# Nanobody design against a YokE-like PH domain

This site on the YokE-like PH domain-containing protein from Acidihalobacter aeolianus posed a mixed chemical problem. Its helices, strands and loops placed hydrophobic side chains beside charged ones, so a binder had to cover nonpolar surface without stranding polar groups away from water or a partner.

Target sequence: MAKQSGDDRFLTRRELKHLPELLLDDEQVISFASGIMDGNSWLIALTDMRIIFINKKFLWGMEFTSINLNQINAITGRTGIVMGAIAIEDGASTRTIKNVLKRCVNPFVQSANQALFALRQPRGA

Starting nanobody (VHH): EVQLVESGGGLVQPGGSLRLSCAASGRIFINNAMGWYRQAPGKGRELVAGINTHIGEIGYADSVKGRFTISRDNAKNTLYLQMNSLRPEDTAVYYCAFDYLPLSIYDPSAYDYWGQGTLVTVSS

Predicted starting complex, target first:
Amino acid sequence: MAKQSGDDRFLTRRELKHLPELLLDDEQVISFASGIMDGNSWLIALTDMRIIFINKKFLWGMEFTSINLNQINAITGRTGIVMGAIAIEDGASTRTIKNVLKRCVNPFVQSANQALFALRQPRGA
Amino acid sequence: EVQLVESGGGLVQPGGSLRLSCAASGRIFINNAMGWYRQAPGKGRELVAGINTHIGEIGYADSVKGRFTISRDNAKNTLYLQMNSLRPEDTAVYYCAFDYLPLSIYDPSAYDYWGQGTLVTVSS
């Protein structure tokens, strides 16, 4: 197996360089996953506040959007033999990221569920 | 944004032990990739050990398996390398590396942040 592809590594590094600019001052990134949604490659980042979707389009103007954790009804994972999927449900729709590396599905979903439970027990602020 | 400061290098006899530390500061996410690389004079930089905290992945170069142990104190954002049974060929400058995206620990070009290095000399 090739350890890396220049195209894959290149796209991931571009999205990562912009991620700190999108975050609030005290926002913590907990987990990442990468896959396909609506025919495009996306990086999804789980933080202690939200899930950020970053479109990996090869054209300029990388698109991002987010869903606050308190708006999320469910986060589920499905794994196949090699790849899996992560589904994120808010009150209006379900977003499914497909072609996620199998080994990344469960850690993302578990971290997301832990973050959701933490919101039910706010401390200090 | 991320700063890495290595410590713990020095002169040691063959068969000896050293423990390297790398303190990371700045904007550090809970999950990331960190690793130790080394470079001997006139040689290229090579992987020693890496850790991906997102999926719990730990990797070692074949030349150090069984002798070196990588570990991390997440509360202190500090990476460690315990080096046992040191050999003269382990002599090198050891660098700490960090990346925000914990997808690969094996490729030095995937790491954007590097420390200044700490010299390890193994000589009788």
């Amino acid at each position: 197996m090739a350890k890396q592809s220049g195209d894959d590594r290149f796209l991931t590094r571009r999205e990562l360089k912009h991620l700190p600019e999108l975050l609030l001052d005290d926002e913590q990134v907990i987990s990442f996953a990468s896959g396909i949604m609506d025919g495009n490659s996306w990086l999804i980042a789980l933080t202690d506040m939200r899930i950020i979707f970053i479109n990996k389009k090869f054209l300029w103007g990388m698109e991002f959007t987010s869903i606050n954790l308190n708006q999320i009804n469910a986060i589920t994972g499905r794994t196949g033999i090699v790849m899996g999927a992560i589904a994120i449900e808010d009150g209006a729709s379900t977003r499914t990221i497909k072609n996620v590396l199998k080994r990344c599905v469960n850690p993302f979903v578990q971290s997301a569920n832990q973050a959701l439970f933490a919101l039910r027990q706010p401390r200090g602020a | 944004e991320v700063q890495l400061v290595e410590s713990g290098g020095g002169l040691v006899q063959p068969g000896g032990s050293l423990r390297l530390s790398c303190a990371a500061s700045g904007r550090i996410f809970i999950n990331n990739a960190m690793g130790w690389y080394r470079q001997a004079p006139g040689k290229g930089r090579e992987l020693v050990a890496g850790i991906n905290t997102h999926i719990g992945e730990i990797g070692y170069a074949d030349s150090v398996k069984g002798r070196f142990t990588i570990s991390r104190d997440n509360a202190k954002n500090t990476l460690y390398l315990q080096m046992n049974s040191l050999r003269p060929e382990d002599t090198a400058v050891y660098y700490c590396a960090f990346d925000y995206l914990p997808l690969s620990i094996y490729d030095p070009s995937a790491y954007d942040y590097w420390g200044q290095g700490t010299l390890v000399t193994v000589s009788s």

All structures and binding effects described here were computed, not measured. Numbering runs sequentially along each chain and follows no antibody scheme. Every mutation was made in the binder, and each mutant was compared with its parent, the best design up to that point.

## 1. H54->Q

H54->Q, in CDR2, was predicted to stabilize the complex, and this mutant became the parent. The starting nanobody had no reliably modelled pose. In the mutant, Q54 lay against target S31 and hydrogen-bonded to it and to the backbone of target F32. Glutamine's flexible amide can both donate and accept hydrogen bonds, which may have helped this particular design settle on the strand.

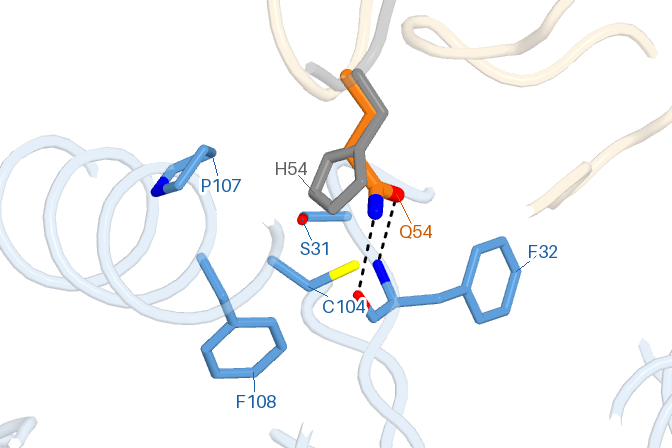
H54->Q, with the old side chain gray, the new one orange, and target residues including S31 and F32 blue. Dashes in these pictures mark polar contacts in a single prediction; a bond that most other predictions lack is treated as absent in the text.

## 2. S104->E + S109->E + Y111->D

S104->E + S109->E + Y111->D was predicted to destabilize the complex severely and was discarded. In the parent's CDR3, S104 grazed target R103, S109 hydrogen-bonded to target K3, and Y111 had no consistent target partner. The mutant could not be placed with confidence. Despite the basic target surface, three added carboxylates may have repelled one another or reshaped the loop.

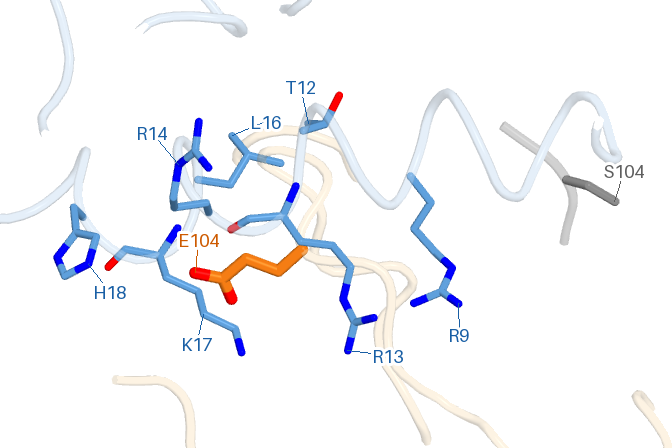
S104->E overlaid on the parent's pose, with target R9, R13 and K17.

## 3. D112->E

D112->E left predicted stability essentially unchanged, so the parent stayed. Either acid at this CDR3 position formed a salt bridge with target R13, and the longer glutamate also reached target K17. Binder S109 gained a hydrogen bond to target R9, while binder R27 lost contact with target L23. Exposed salt bridges often barely repay the cost of displacing water.

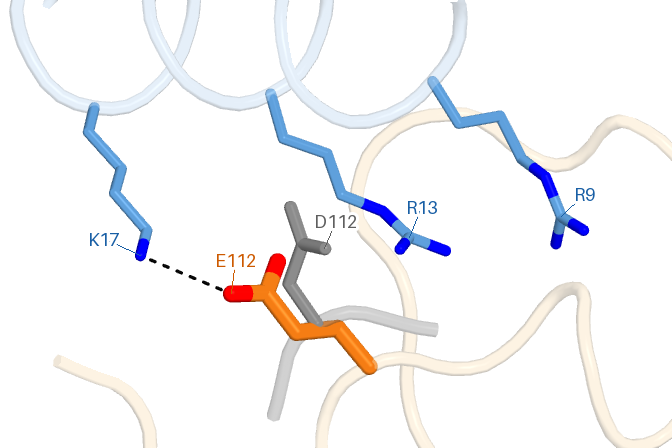
D112->E beside target R9, R13 and K17.

## 4. Y106->F + S109->D

The CDR3 pair Y106->F + S109->D was roughly neutral for predicted stability and was not kept. Neither ring at 106 engaged the target consistently. Position 109 gave up its hydrogen bond to target K3, and binder I55 left target P107, suggesting that neither contact was essential here.

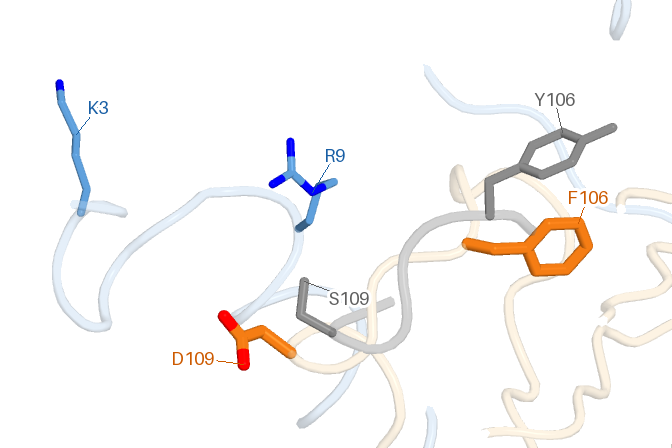
Y106->F + S109->D, shown with target K3 and R9.

## 5. F29->M + A110->Y

F29->M + A110->Y was predicted to destabilize the complex greatly and was dropped. F29, in CDR1, had rested on target P20, V29 and F32, whereas A110, in CDR3, only brushed target R9. No dependable pose remained. Losing a rigid ring from the hydrophobic patch or adding bulk at 110 could each have been responsible.

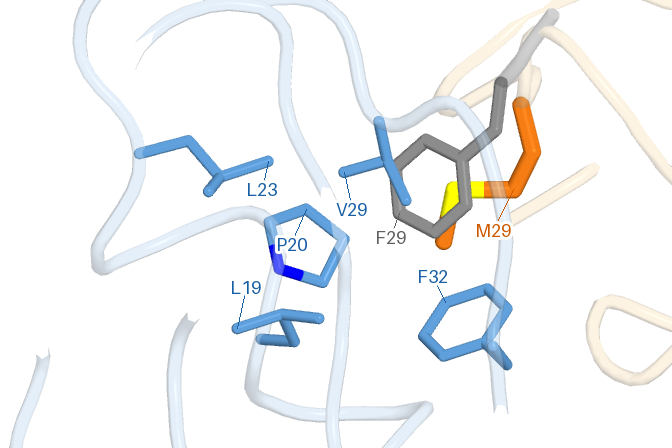
F29->M superimposed on the parent's pose, near target P20, V29 and F32.

## 6. L101->Y + D107->H

Together, L101->Y + D107->H in CDR3 were predicted to stabilize the complex, and both were carried forward. L101 had touched target T12, L16 and F32. Y101 kept the latter two and reached target L11 and L43. D107 had scarcely met target K3, and H107 found no lasting partner.

The pose shifted, bringing binder F29, Y100 and P102 against target Q28, P20 and F32, respectively. Binder F29 left target F32, and backbone hydrogen bonds from binder I30 to target V29 and binder L103 to target R103 disappeared. Broader hydrophobic coverage by tyrosine was a plausible cause of the gain, but the mutations were not separated.

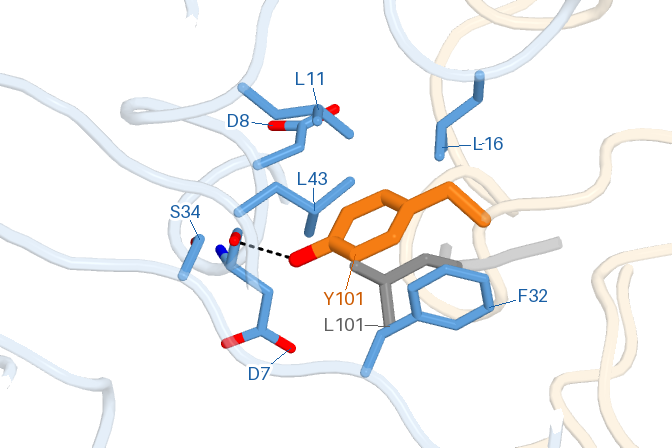
L101->Y among target L11, L16, F32 and L43.

## 7. R27->Y + P108->F

R27->Y + P108->F brought a large predicted destabilization, and the parent stood. R27, in CDR1, had lain along target L23 and D25 and hydrogen-bonded to the backbone of target L24 and E27. P108, in CDR3, had made no persistent contact. The mutant lacked a credible pose, perhaps because tyrosine could not replace arginine's several donors, or because proline had shaped CDR3.

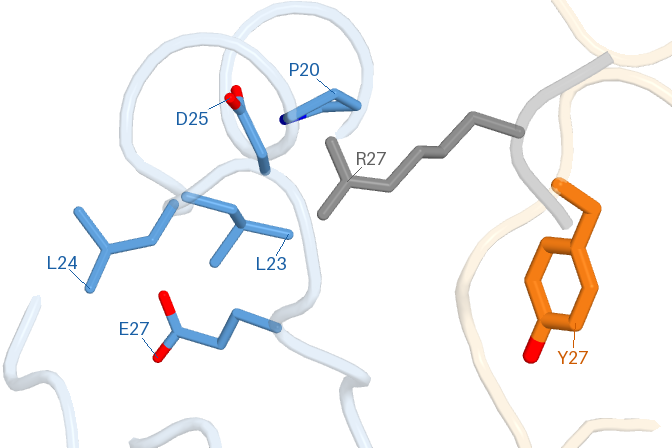
R27->Y near target L23, L24, D25 and E27.

## 8. S104->N + A110->I + D112->E

S104->N + A110->I + D112->E was predicted to destabilize the complex and was set aside. Position 104 lost a faint contact with target D8. Position 110 exchanged packing against target R13 for a backbone hydrogen bond to it, and 112 traded contact with target K17 for a salt bridge to R13. These reasonable-looking contacts did not explain the decline.

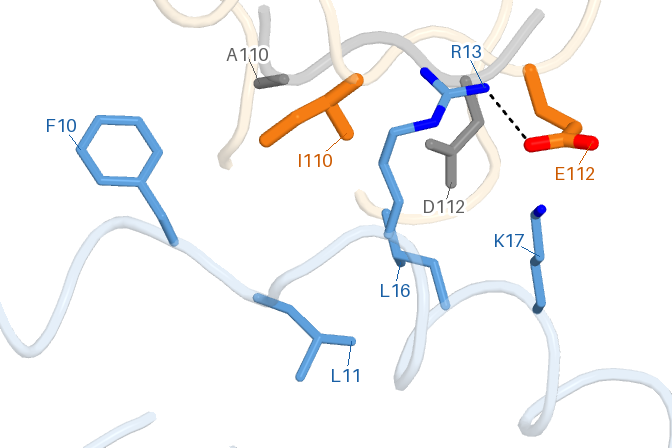
A110->I and D112->E, with target R13, L16 and K17.

## 9. F29->Y + S104->N + D112->E

F29->Y + S104->N + D112->E was predicted to stabilize the complex strongly, giving a new parent. F29 had contacted target P20, L23, Q28 and V29. In a shifted pose, Y29 sat against target L19, V29 and F32. N104 skimmed target R9 instead of D8, while E112 lay against target R13 and paired with K17.

The backbone hydrogen bonds of binder I30 and L103 returned, and binder Y101 reached target A33, although binder R27 released target L23, L24 and E27. The preceding mutant shared two of these mutations, so the difference pointed to gaining Y29, retaining A110, or both.

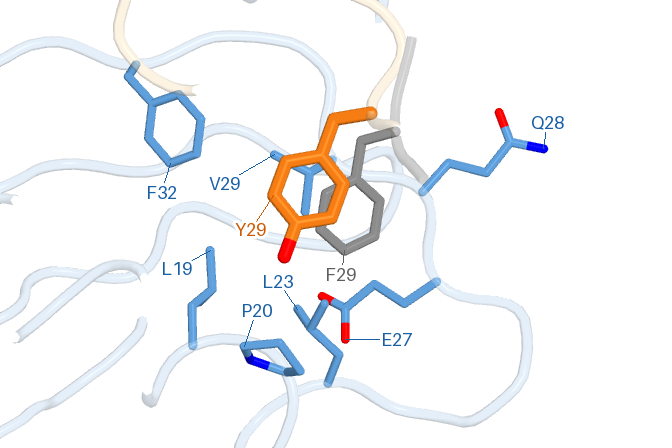
F29->Y amid target L19, P20, V29 and F32.

## 10. A110->I

On its own, A110->I was predicted to destabilize the complex, so alanine stayed. The backbone hydrogen bond to target R13 survived, I110 added contact with target R9, and binder L103 reached target C104. The extra contacts did not account for the loss. A bulky, beta-branched residue may have strained the loop, both here and in mutant 8.

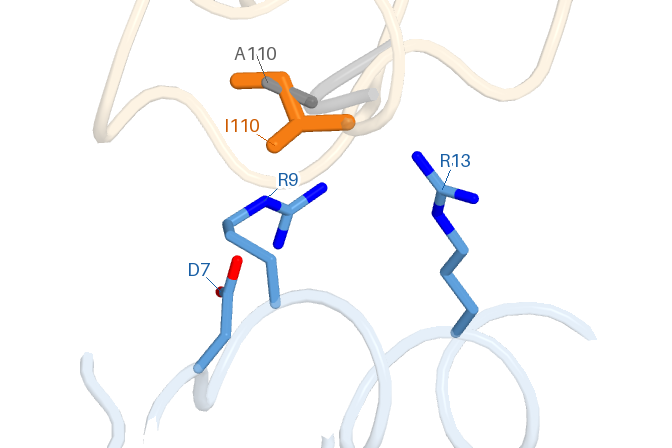
A110->I alongside target D7, R9 and R13.

## 11. Q54->H + Y101->L

The double reversion Q54->H + Y101->L was predicted to destabilize the complex sharply and was rejected. Q54 had hydrogen-bonded to target S31 and the F32 backbone. Y101 had covered target F32, A33 and L43 and hydrogen-bonded to the backbone of target S34. No trustworthy pose emerged. Leucine lacks tyrosine's reach and hydroxyl, but this mutant alone could not apportion the loss.

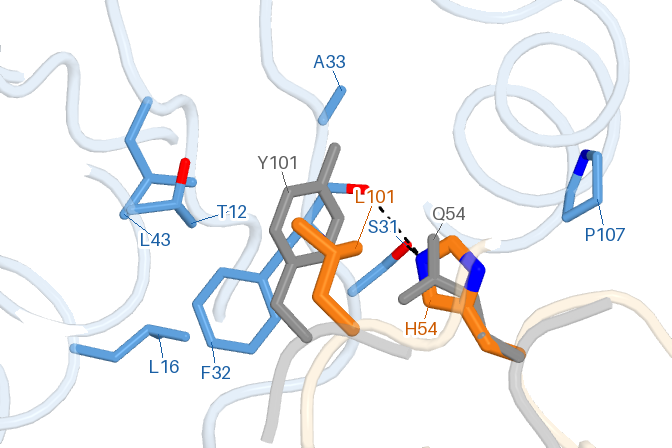
Q54->H + Y101->L, with target S31, F32, A33 and L43.

## 12. Y29->M + N31->W + N104->E

For Y29->M + N31->W + N104->E, the prediction was severe destabilization, and the parent was retained. Y29 had occupied the patch at target L19, V29 and F32, N31 had hydrogen-bonded to the backbone of target I30, and N104 had lightly touched target R9. The mutant had no well-defined pose. Methionine at 29 and glutamate at 104 had each appeared in an earlier setback, and tryptophan may have crowded the strand, so the cause stayed unresolved.

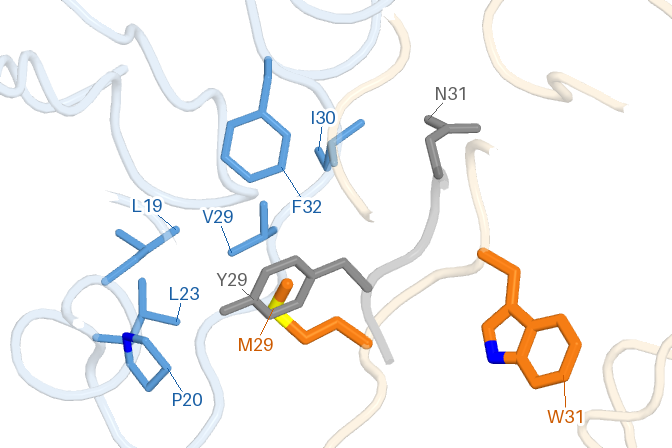
Y29->M and N31->W placed on the parent's pose, near target L19, V29, I30 and F32.

## 13. S109->V

S109->V alone was predicted to destabilize the complex greatly and was not adopted. S109 had made a backbone hydrogen bond with target R13, and with valine the binder could no longer be placed reliably. Aspartate had been tolerated in mutant 4, on an earlier parent, so valine's branching or hydrophobicity seemed a likelier cause than the missing hydroxyl.

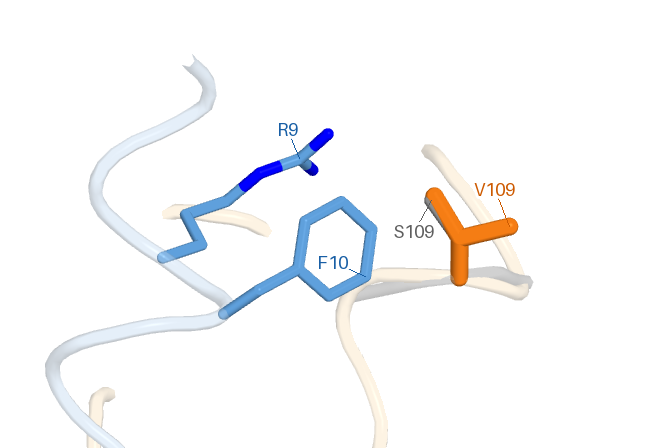
S109->V overlaid on the parent's pose, beside target R9 and F10.

## 14. P102->G

P102->G, in CDR3, was predicted to destabilize the complex, and proline was kept. Neither residue held a steady contact with the target, but binder Y101 lost target L43 while binder L103 gained target C104. Proline restricts the backbone and glycine frees it, so P102 probably helped position its neighbors.

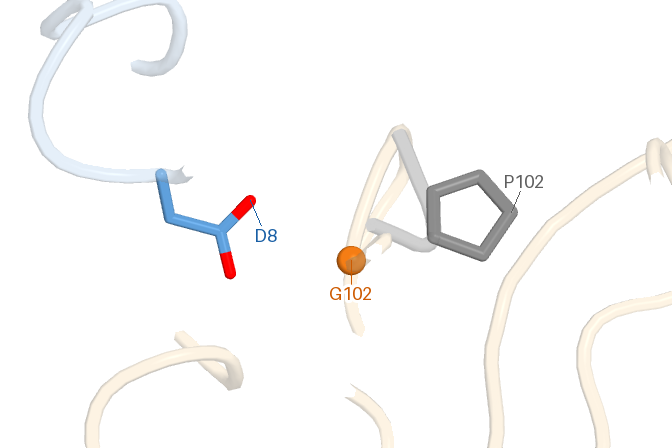
P102->G, shown with target D8.

## 15. Y29->F

The reversion Y29->F was predicted to destabilize the complex strongly, so tyrosine remained. Without the hydroxyl, the ring kept target V29 but moved from L19 and F32 back to P20 and L23. Binder R27 regained target L23 and E27, and binder Y101 swapped target A33 for L16. This isolated Y29 as a major contributor. No hydrogen bond was identified for its hydroxyl, which may instead have influenced where the ring sat.

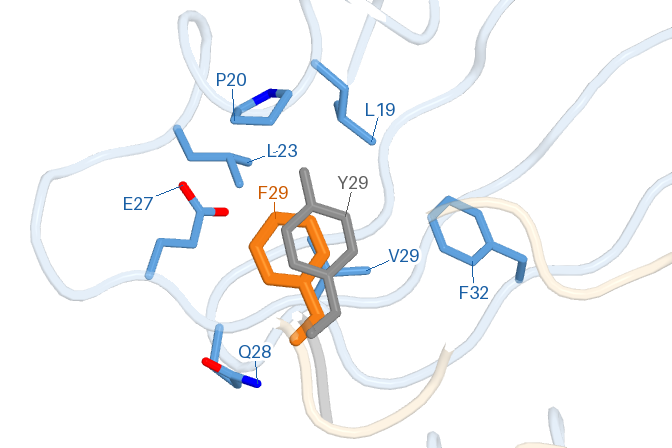
Y29->F among target L19, P20, L23, V29 and F32.

## 16. Q54->H

Q54->H by itself was predicted to stabilize the complex and was kept. Histidine preserved the hydrogen bond to target S31 and the packing against S31 and F32, but lost the bond to the F32 backbone. The pose shifted: binder D99 met target R9, and binder Y101 left target A33 and L43 to lie against target F10 and pair with its backbone. Binder S109 lost its bond to target R13.

Given mutant 1, the preference at 54 apparently depended on the surrounding interface. The result also implicated Y101->L in the setback of mutant 11.

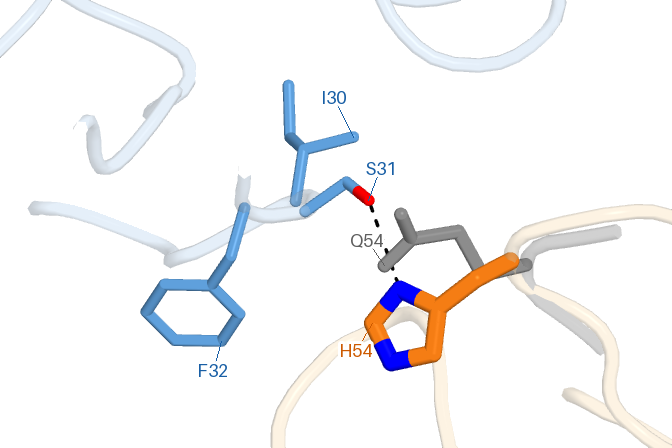
Q54->H next to target I30, S31 and F32.

## The resulting design and what the predictions favor

Mutant 16 was the best overall, with a complex predicted to be far more stable than that of the starting nanobody. Its net changes were F29->Y + L101->Y + S104->N + D107->H + D112->E.

Final sequence: EVQLVESGGGLVQPGGSLRLSCAASGRIYINNAMGWYRQAPGKGRELVAGINTHIGEIGYADSVKGRFTISRDNAKNTLYLQMNSLRPEDTAVYYCAFDYYPLNIYHPSAYEYWGQGTLVTVSS

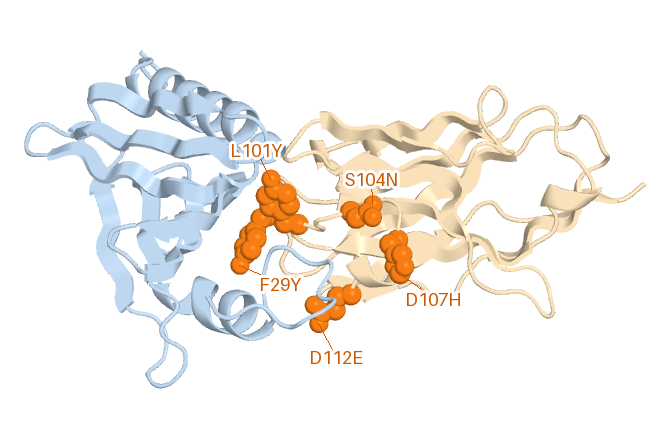
The whole final complex, with the target pale blue, the binder pale orange, and side chains that differ from the start as orange spheres.

The predictions favored two binder tyrosines around target F32. Y29, the best-supported choice, also covered target L19 and V29, while Y101 engaged target F10. Backbone hydrogen bonds flanked them, joining binder I30 and N31 to target V29 and I30, and binder L103 to target D8 and R103. Position 54 suited a polar side chain able to bond to target S31, with histidine preferred in the final setting.

At the charged edge, binder E112 paired with target R9 and R13, although glutamate had been no better than aspartate when tested alone. The predictions also favored proline at binder 102, serine at 109 and alanine at 110. They argued against phenylalanine at 29, glycine at 102, branched hydrophobic residues at 109 or 110 and, less certainly, several acids added to CDR3 at once.